# Editing a nanobody against a bacterial CSD domain-containing protein

The target is a bacterial CSD domain-containing protein.

Target sequence: MVAGRVKWFSDVKGFGFIIVDGEPEDVFVHFRVIEMAGRKTLVNDQKVELEYERTEKGPFATKVIPLNKEE

Starting nanobody, with both chains numbered sequentially: QVQLQESGGGLVQAGGSLRLSCAASGNISSSAYMGWYRQAPGKEREFVAGIFSSITFYADSVKGRFTISRDNAKNTVYLQMNSLKPEDTAVYYCAAYDLSTKKDYWGQGTQVTVSS

Predicted structure:
């Protein structure tokens, strides 16, 4: 798991991007990999922990854990 | 420049199958995220299935019954819907997000009606 911060997340489409220090490309995040109770969503600048892989299409989050509360 | 056109909707009895297609016109990158969403009357639009590279995602309500696939050569994404239920009745929308241009697109939707 590495630390990241949400760049933006779209509730309508259910995906967004996470910034990870040392990763030059924004990491794609789909709501299905967000581990939280209730509606799976993220807010701008929210801190997270994540696992991600690189694909030929770019970096992609495989698991995202929101790090509570701060907007 | 890119337009998405859904097809394959219609009326089907419960337990039946339909296959939706979404063709992208214009130049869309093979790196685009593509997905299916649906909206029943009086409800919010909800995620159904999505595909990024070879990775697929499904809503819990459709997992095991619906399959998303993509033909990059034809710039087309498909949704195979099996074991349809009346609660699957909705307008189904195709959506895309092109990671290289950072542009997103929606189709105009196709009606799926499942009768009991």
């Amino acid at each position: 798991m590495v630390a990241g911060r949400v760049k933006w997340f779209s509730d309508v489409k259910g995906f967004g991007f996470i910034i990870v220090d040392g990763e030059p490309e924004d990491v794609f995040v789909h709501f299905r990999v967000i581990e939280m109770a209730g509606r799976k969503t993220l807010v701008n600048d929210q801190k997270v922990e994540l696992e991600y892989e690189r694909t030929e299409k770019g970096p992609f989050a495989t698991k995202v854990i929101p790090l509570n509360k701060e907007e | 420049q890119v337009q998405l056109q859904e097809s394959g909707g219609g009326l089907v009895q419960a337990g039946g199958s339909l296959r939706l297609s979404c063709a992208a016109s214009g130049n869309i990158s093979s790196s685009a995220y593509m997905g299916w969403y649906r909206q029943a009357p009086g409800k919010e639009r909800e995620f159904v299935a999505g595909i990024f590279s070879s990775i697929t995602f499904y809503a819990d309500s459709v997992k095991g019954r619906f399959t998303i696939s993509r033909d990059n050569a034809k710039n087309t994404v498909y949704l195979q819907m099996n074991s349809l239920k009346p609660e699957d009745t909705a307008v189904y929308y195709c959506a895309a997000y092109d990671l290289s241009t950072k542009k997103d697109y929606w189709g105009q939707g196709t009606q799926v009606t499942v009768s009991s």

Every structure described here is computed, so all statements about binding are predictions rather than measurements.

## Y to W at position 33, L to M at position 99

These edits, in CDR1 and CDR3, leave predicted binding about the same. Binder Y33 lies against target F15, F28 and H30, hydrogen bonding to the histidine. Tryptophan keeps the phenylalanines but loses H30, while methionine covers target F17 as leucine does. The starting design remains the current lead.

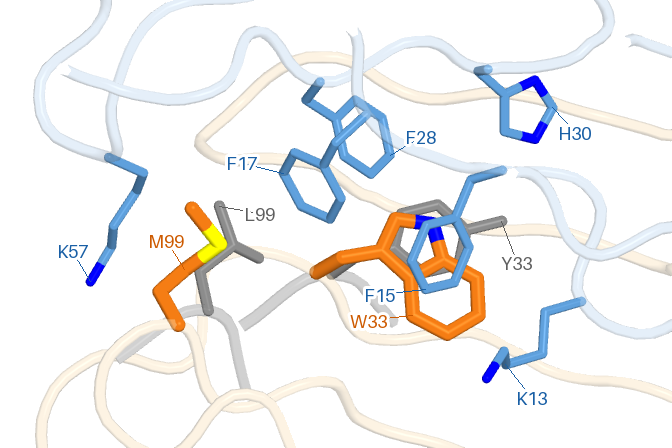
Y to W at position 33 and L to M at 99 near target F15, F17, F28 and H30, with old side chains gray, new ones orange and target residues blue. The close-ups each come from a single predicted structure, whose polar contacts are dashed; only those that persist from model to model count as bonds in the text.

## S to K at position 30, F to Y at position 52

Predicted binding is essentially unchanged. In CDR1, the backbone hydrogen bond from S30 to target K57 gives way to a glancing contact. In CDR2, the ring at 52 trades target K57 and F60 for F28, which may offset the losses. Neither edit is kept.

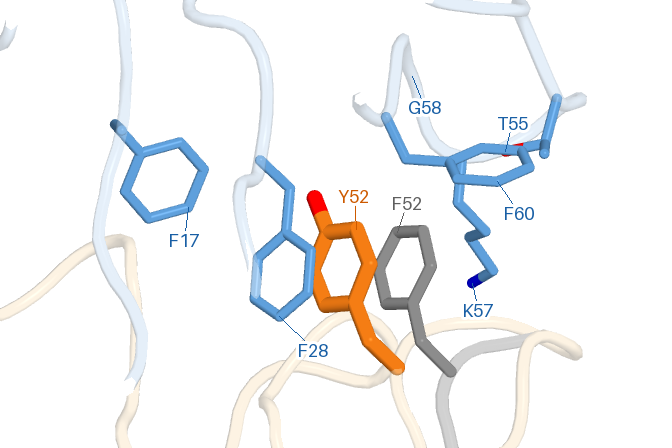
F to Y at position 52, with target F28, K57 and F60.

## Y to Q at position 33, Y to E at position 58

This mutant is a poorer predicted binder, with no reliable placement on the target. Glutamine removes the ring facing target F15, F28 and H30, a plausible cost. Binder Y58, in CDR2, bonds to target R32 through its backbone, so the effect of its replacement is harder to judge.

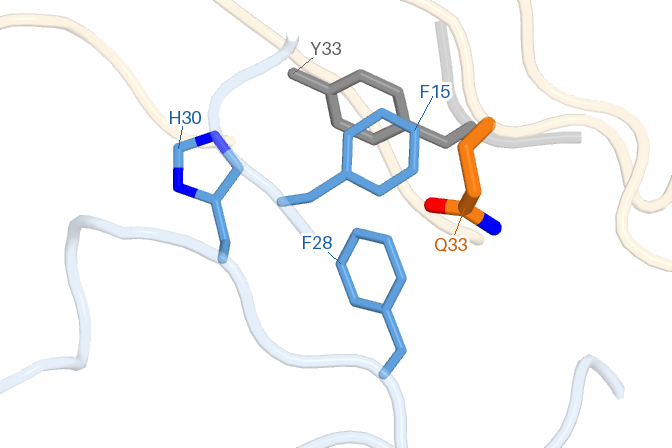
Y to Q at position 33, with target F15, F28 and H30.

## F to P at position 52, S to F at position 53

The mutant is level with the current lead in predicted binding. Proline touches target F28 and F60, and the new phenylalanine reaches both as well as K57, although binder Y33 loses F28 and H30. Moving the ring one position along may compensate for its removal, but the edits are not retained.

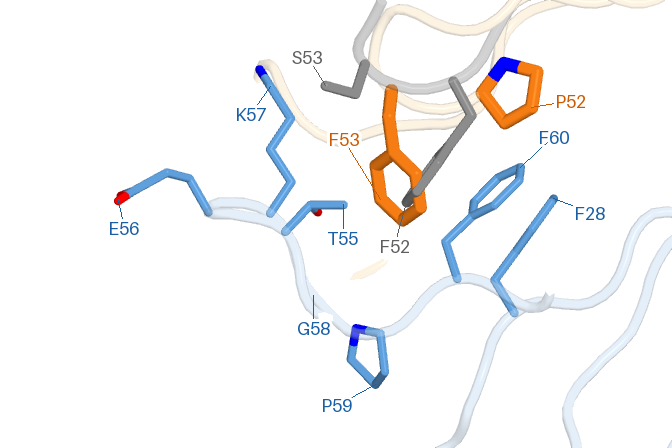
F to P at position 52 and S to F at 53, with target F28, K57 and F60.

## S to Y at position 53, A to E at position 95

Predicted binding is weaker, and the complex cannot be modelled with confidence. Binder S53 rests against target K57, while A95 in CDR3 only grazes target K13. Since a ring was tolerated at 53 alongside proline, a charge in alanine's small space is a reasonable suspect, though unproven.

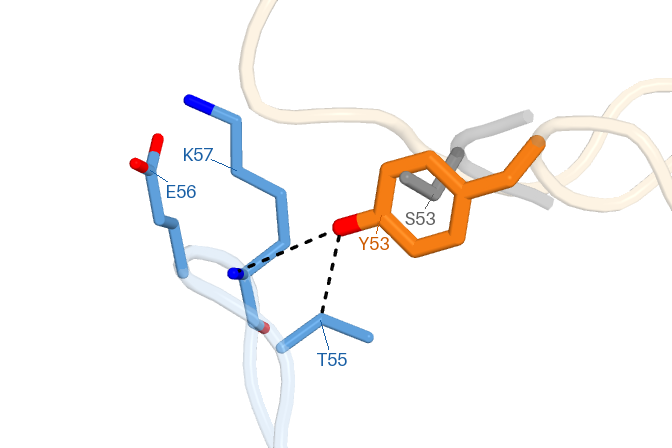
S to Y at position 53, with target T55, E56 and K57.

## Y to V at position 33, F to V at position 52

The double valine mutant is a poorer predicted binder and finds no convincing pose. It gives up the rings that meet target F15, F28, H30, K57 and F60. Valine is hydrophobic but probably too short to cover this broad, largely aromatic surface.

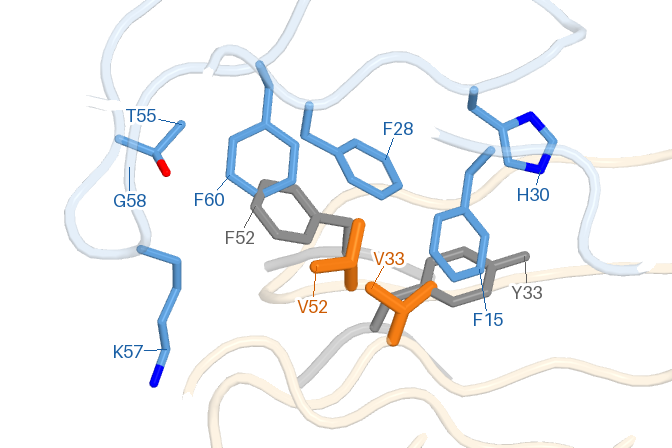
Y to V at position 33 and F to V at 52, with target F15, F28, H30 and F60.

## F to Y at position 57, L to N at position 99

Predicted binding is stronger, and this mutant becomes the current lead. In CDR2, the ring at 57 keeps target H30 and R32 but exchanges F60 for F28. Asparagine only brushes target F17, which leucine covered, and K57. Tyrosine's hydroxyl may suit the polar neighbours, but no new hydrogen bond appears, and the edits cannot be judged separately.

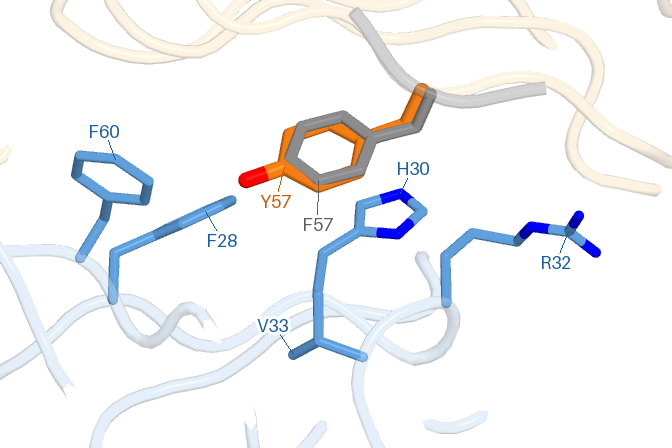
F to Y at position 57, with target F28, H30, R32 and F60.

## S to A at position 53, I to V at position 55

Trimming these CDR2 side chains makes no appreciable difference to predicted binding. Alanine touches target T55 and K57 as serine does in the current lead, and valine preserves isoleucine's contact with target F60. The lost hydroxyl and methylene seem dispensable, but the lead stands.

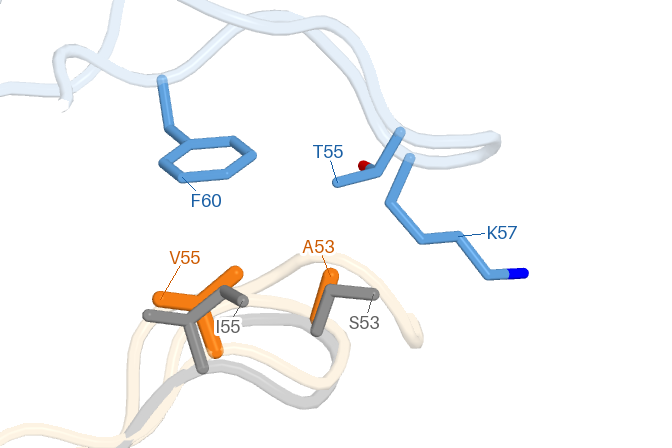
S to A at position 53 and I to V at 55, with target T55, K57 and F60.

## Y to F at position 57, N to R at position 99

Here predicted binding is weaker. The ring at 57 shifts from target F28 back to F60. Arginine hydrogen bonds to the backbones of target D26 and K57 and touches G58, yet those additions do not translate into a better design.

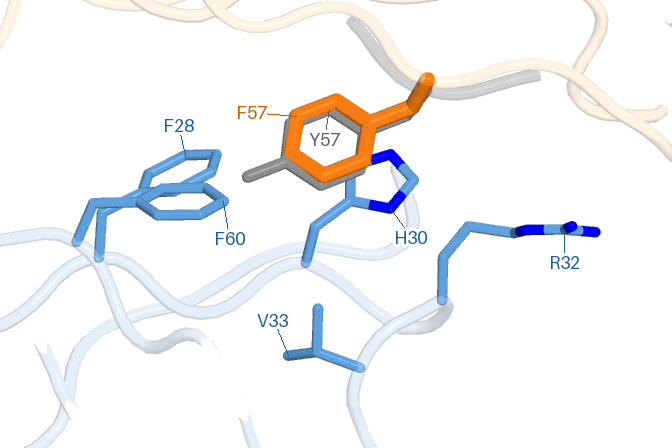
Y to F at position 57, with target F28, H30, R32 and F60.

## F to W at position 52, S to A at position 53

This mutant is a better predicted binder, and both edits are carried forward. Tryptophan retains the current lead's contacts with target F28, K57, G58 and F60 and extends to P59. Alanine keeps target K57 but leaves T55. Across the interface, binder A95 settles against target K13, and the backbones of A96 and Y105 hydrogen bond to that lysine. The larger indole is the likelier cause, since alanine appeared earlier in a neutral pair.

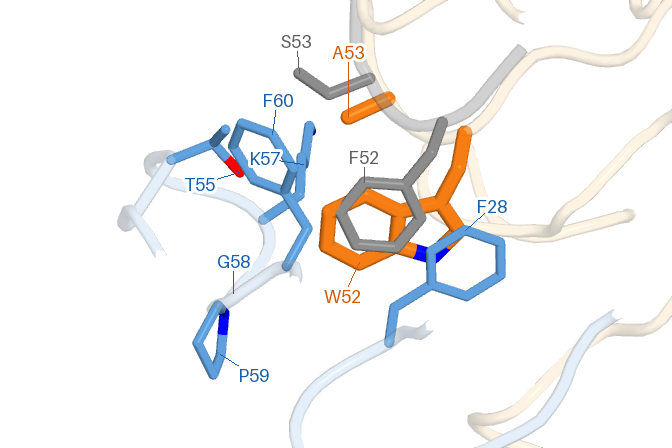
F to W at position 52 and S to A at 53, with target F28, K57, P59 and F60.

## W to F at position 52, Y to F at position 57

Predicted binding is much weaker with both reversions. The smaller ring at 52 keeps target F28 and F60 but lets go of K57, G58 and P59, consistent with the indole's reach mattering. Position 57 keeps its partners, though its missing hydroxyl may also contribute.

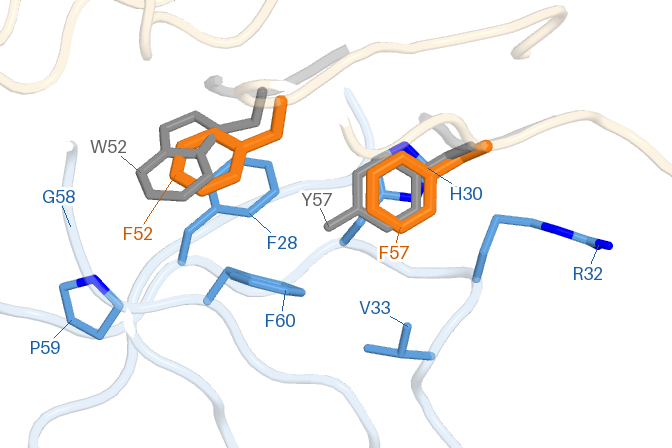
W to F at position 52 and Y to F at 57, with target F28, H30, P59 and F60.

## Y to F at position 57, N to L at position 99

The result is a far poorer predicted binder, although both positions keep their partners, including target F17, which N99 touches in the current lead. The losses lie elsewhere: binder Y33's hydrogen bond to target H30, framework F47's contact with target R32, and A95's with target K13. The polar pair may help seat the whole interface.

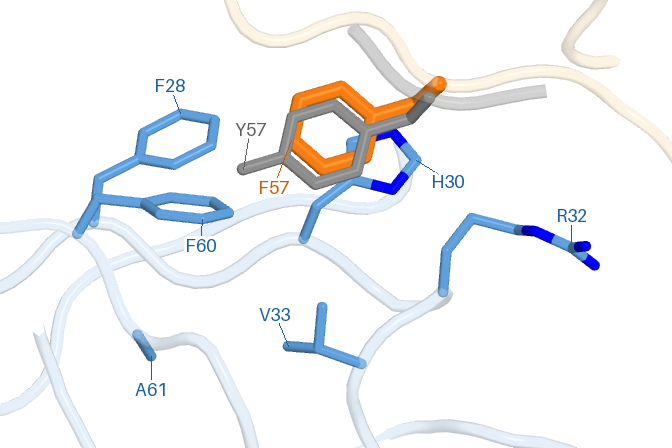
Y to F at position 57, with target F28, H30 and R32.

## Y to W at position 33, D to G at position 104

Predicted binding comes out weaker. Tryptophan still meets target F15, F28 and H30 but lacks tyrosine's hydrogen bond, and glycine removes CDR3's salt bridge to target K13. Binder F47 and Y57 also lose target R32. Tryptophan was tolerated earlier, which points tentatively to the glycine.

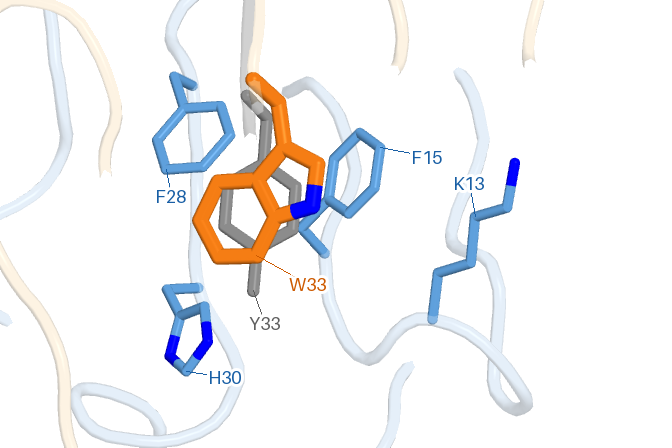
Y to W at position 33, with target F15, F28 and H30.

## D to S at position 104, Y to W at position 105

These CDR3 edits leave predicted binding roughly where it was, and are not kept. Serine replaces the salt bridge to target K13 with a hydrogen bond, while position 105 loses its backbone bond to that lysine. A neutral polar partner at 104 may therefore suffice. Binder Y33's bond to target H30 disappears too, so that bond is apparently not essential.

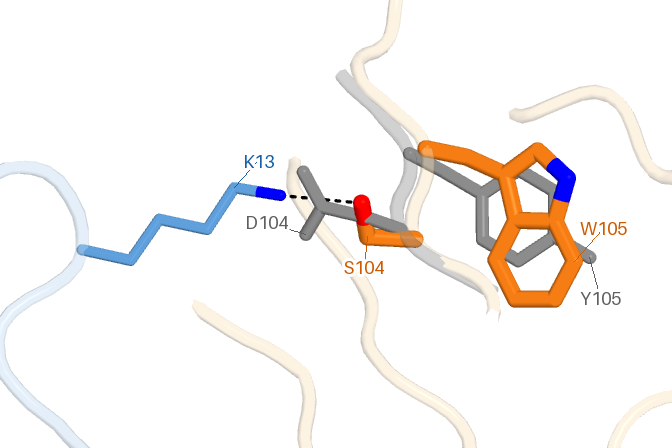
D to S at position 104 and Y to W at 105, with target K13.

## I to N at position 55, Y to M at position 97

Predicted binding is far weaker. Asparagine still touches target F60 but offers its ring a polar surface. In CDR3, Y97 lies against target W8, F15 and F17; methionine swaps F17 for K13, and the backbone bonds from binder A96 and Y105 to K13 vanish. A flexible chain may brace this loop less well than a ring, though either edit could be responsible.

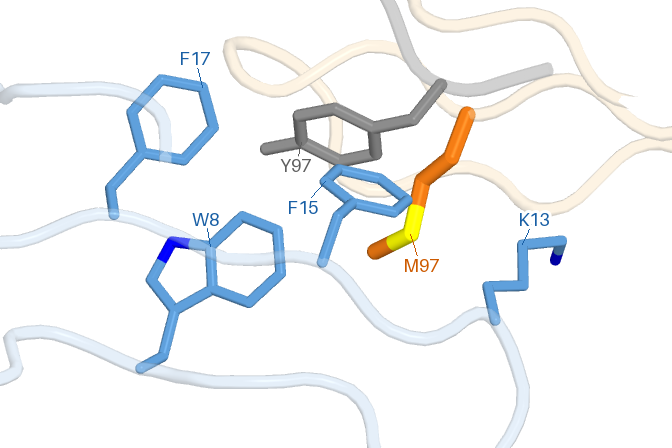
Y to M at position 97, with target W8, K13, F15 and F17.

## S to N at position 31, Y to F at position 57

This mutant is a poorer predicted binder. In CDR1, asparagine hardly reaches target K57, which serine sits against. Phenylalanine keeps tyrosine's partners, so the contacts do not explain any cost at 57. Still, every mutant reverting that tyrosine has fared worse, each with a different companion edit.

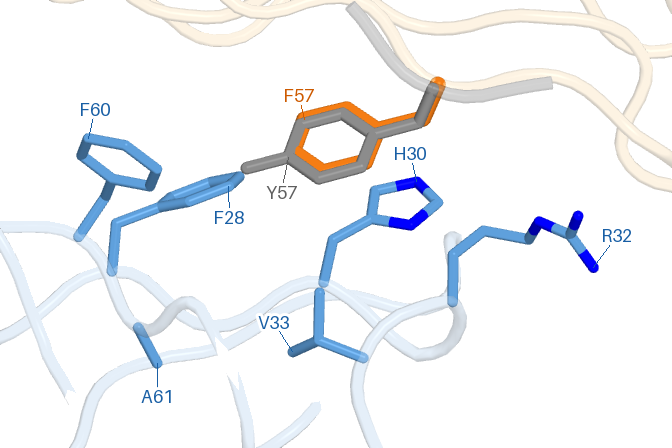
Y to F at position 57, with target F28, H30 and R32.

## I to V at position 55, Y to R at position 57

Predicted binding is much weaker, and no dependable pose emerges. Valine was tolerated beside target F60 before, making arginine the more probable cause. It removes the ring that meets target F28 and H30 and would put a positive charge near target R32.

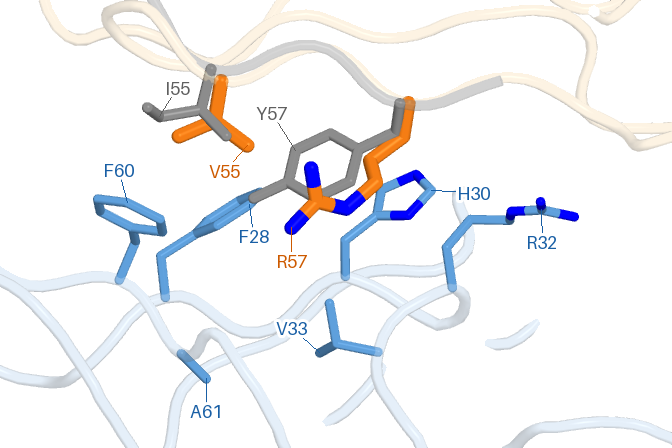
I to V at position 55 and Y to R at 57, with target H30, R32 and F60.

## I to V at position 55, K to G at position 103

The mutant is a better predicted binder and takes over as the current lead. Valine keeps target F60, and neither residue at 103 in CDR3 makes steady target contact. Binder D104 lies less closely against target K13 but retains its salt bridge. The contacts do not explain the gain; glycine might relax the loop or remove an unhelpful positive charge.

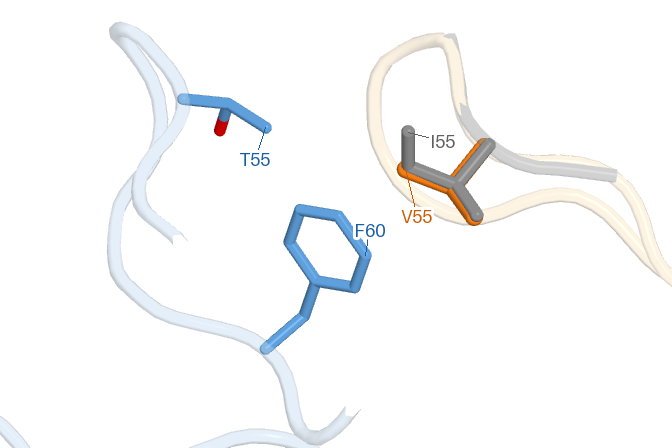
I to V at position 55, with target T55 and F60.

## S to I at position 31, Y to S at position 58

Predicted binding is weaker. Isoleucine only skims target K57, and binder S30 loses its hydrogen bond to that lysine. Serine at 58 preserves the backbone bond to target R32. Binder W52 gains target F17 and T55 but leaves P59, and Y33 loses its bond to target H30. As with asparagine, a larger residue at 31 may fit poorly.

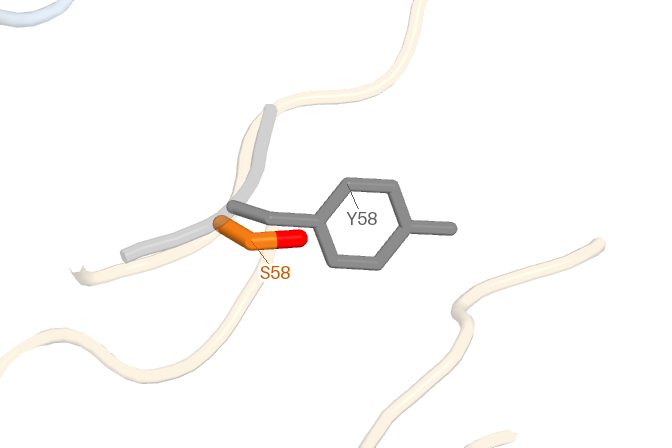
Y to S at position 58, with no target residue close enough to be drawn.

## What the predictions favor

The best design carries W52, A53, V55, Y57, N99 and G103. It is a far better predicted binder than the start, with a moderately confident modelled interface.

Final sequence: QVQLQESGGGLVQAGGSLRLSCAASGNISSSAYMGWYRQAPGKEREFVAGIWASVTYYADSVKGRFTISRDNAKNTVYLQMNSLKPEDTAVYYCAAYDNSTKGDYWGQGTQVTVSS

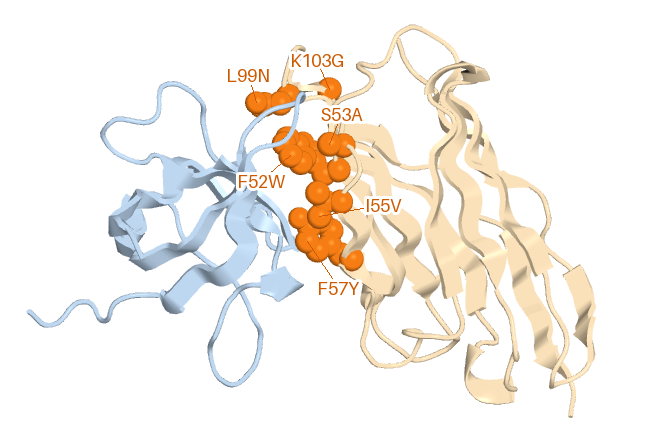
The final complex, with the target pale blue, the binder pale orange and side chains that differ from the start as orange spheres.

The predictions favor rings against the target's exposed aromatic face: binder Y33 over F15, F28 and H30, W52 spanning F28 and K57 through F60, Y57 beside F28, H30 and R32, and Y97 against W8 and F15. Binder 55 suits a modest hydrophobic side chain next to target F60, and small residues at 31 and 53 serve beside target K57.

Polar contacts complete the interface. Target K13 pairs with binder D104, where serine is also tolerated, and bonds to the CDR3 backbone and framework Y37. Target R32 meets binder F47, the backbone of Y58 and a salt bridge from D60. The best design also has asparagine at 99 and glycine at 103, for reasons that remain unclear.

Because edits came in pairs, the cautions are inferences. The predictions discourage nonaromatic residues at binder 33 and 97, shrinking W52, phenylalanine or arginine at 57, bulk at 31, asparagine at 55, glutamate at 95 and glycine at 104.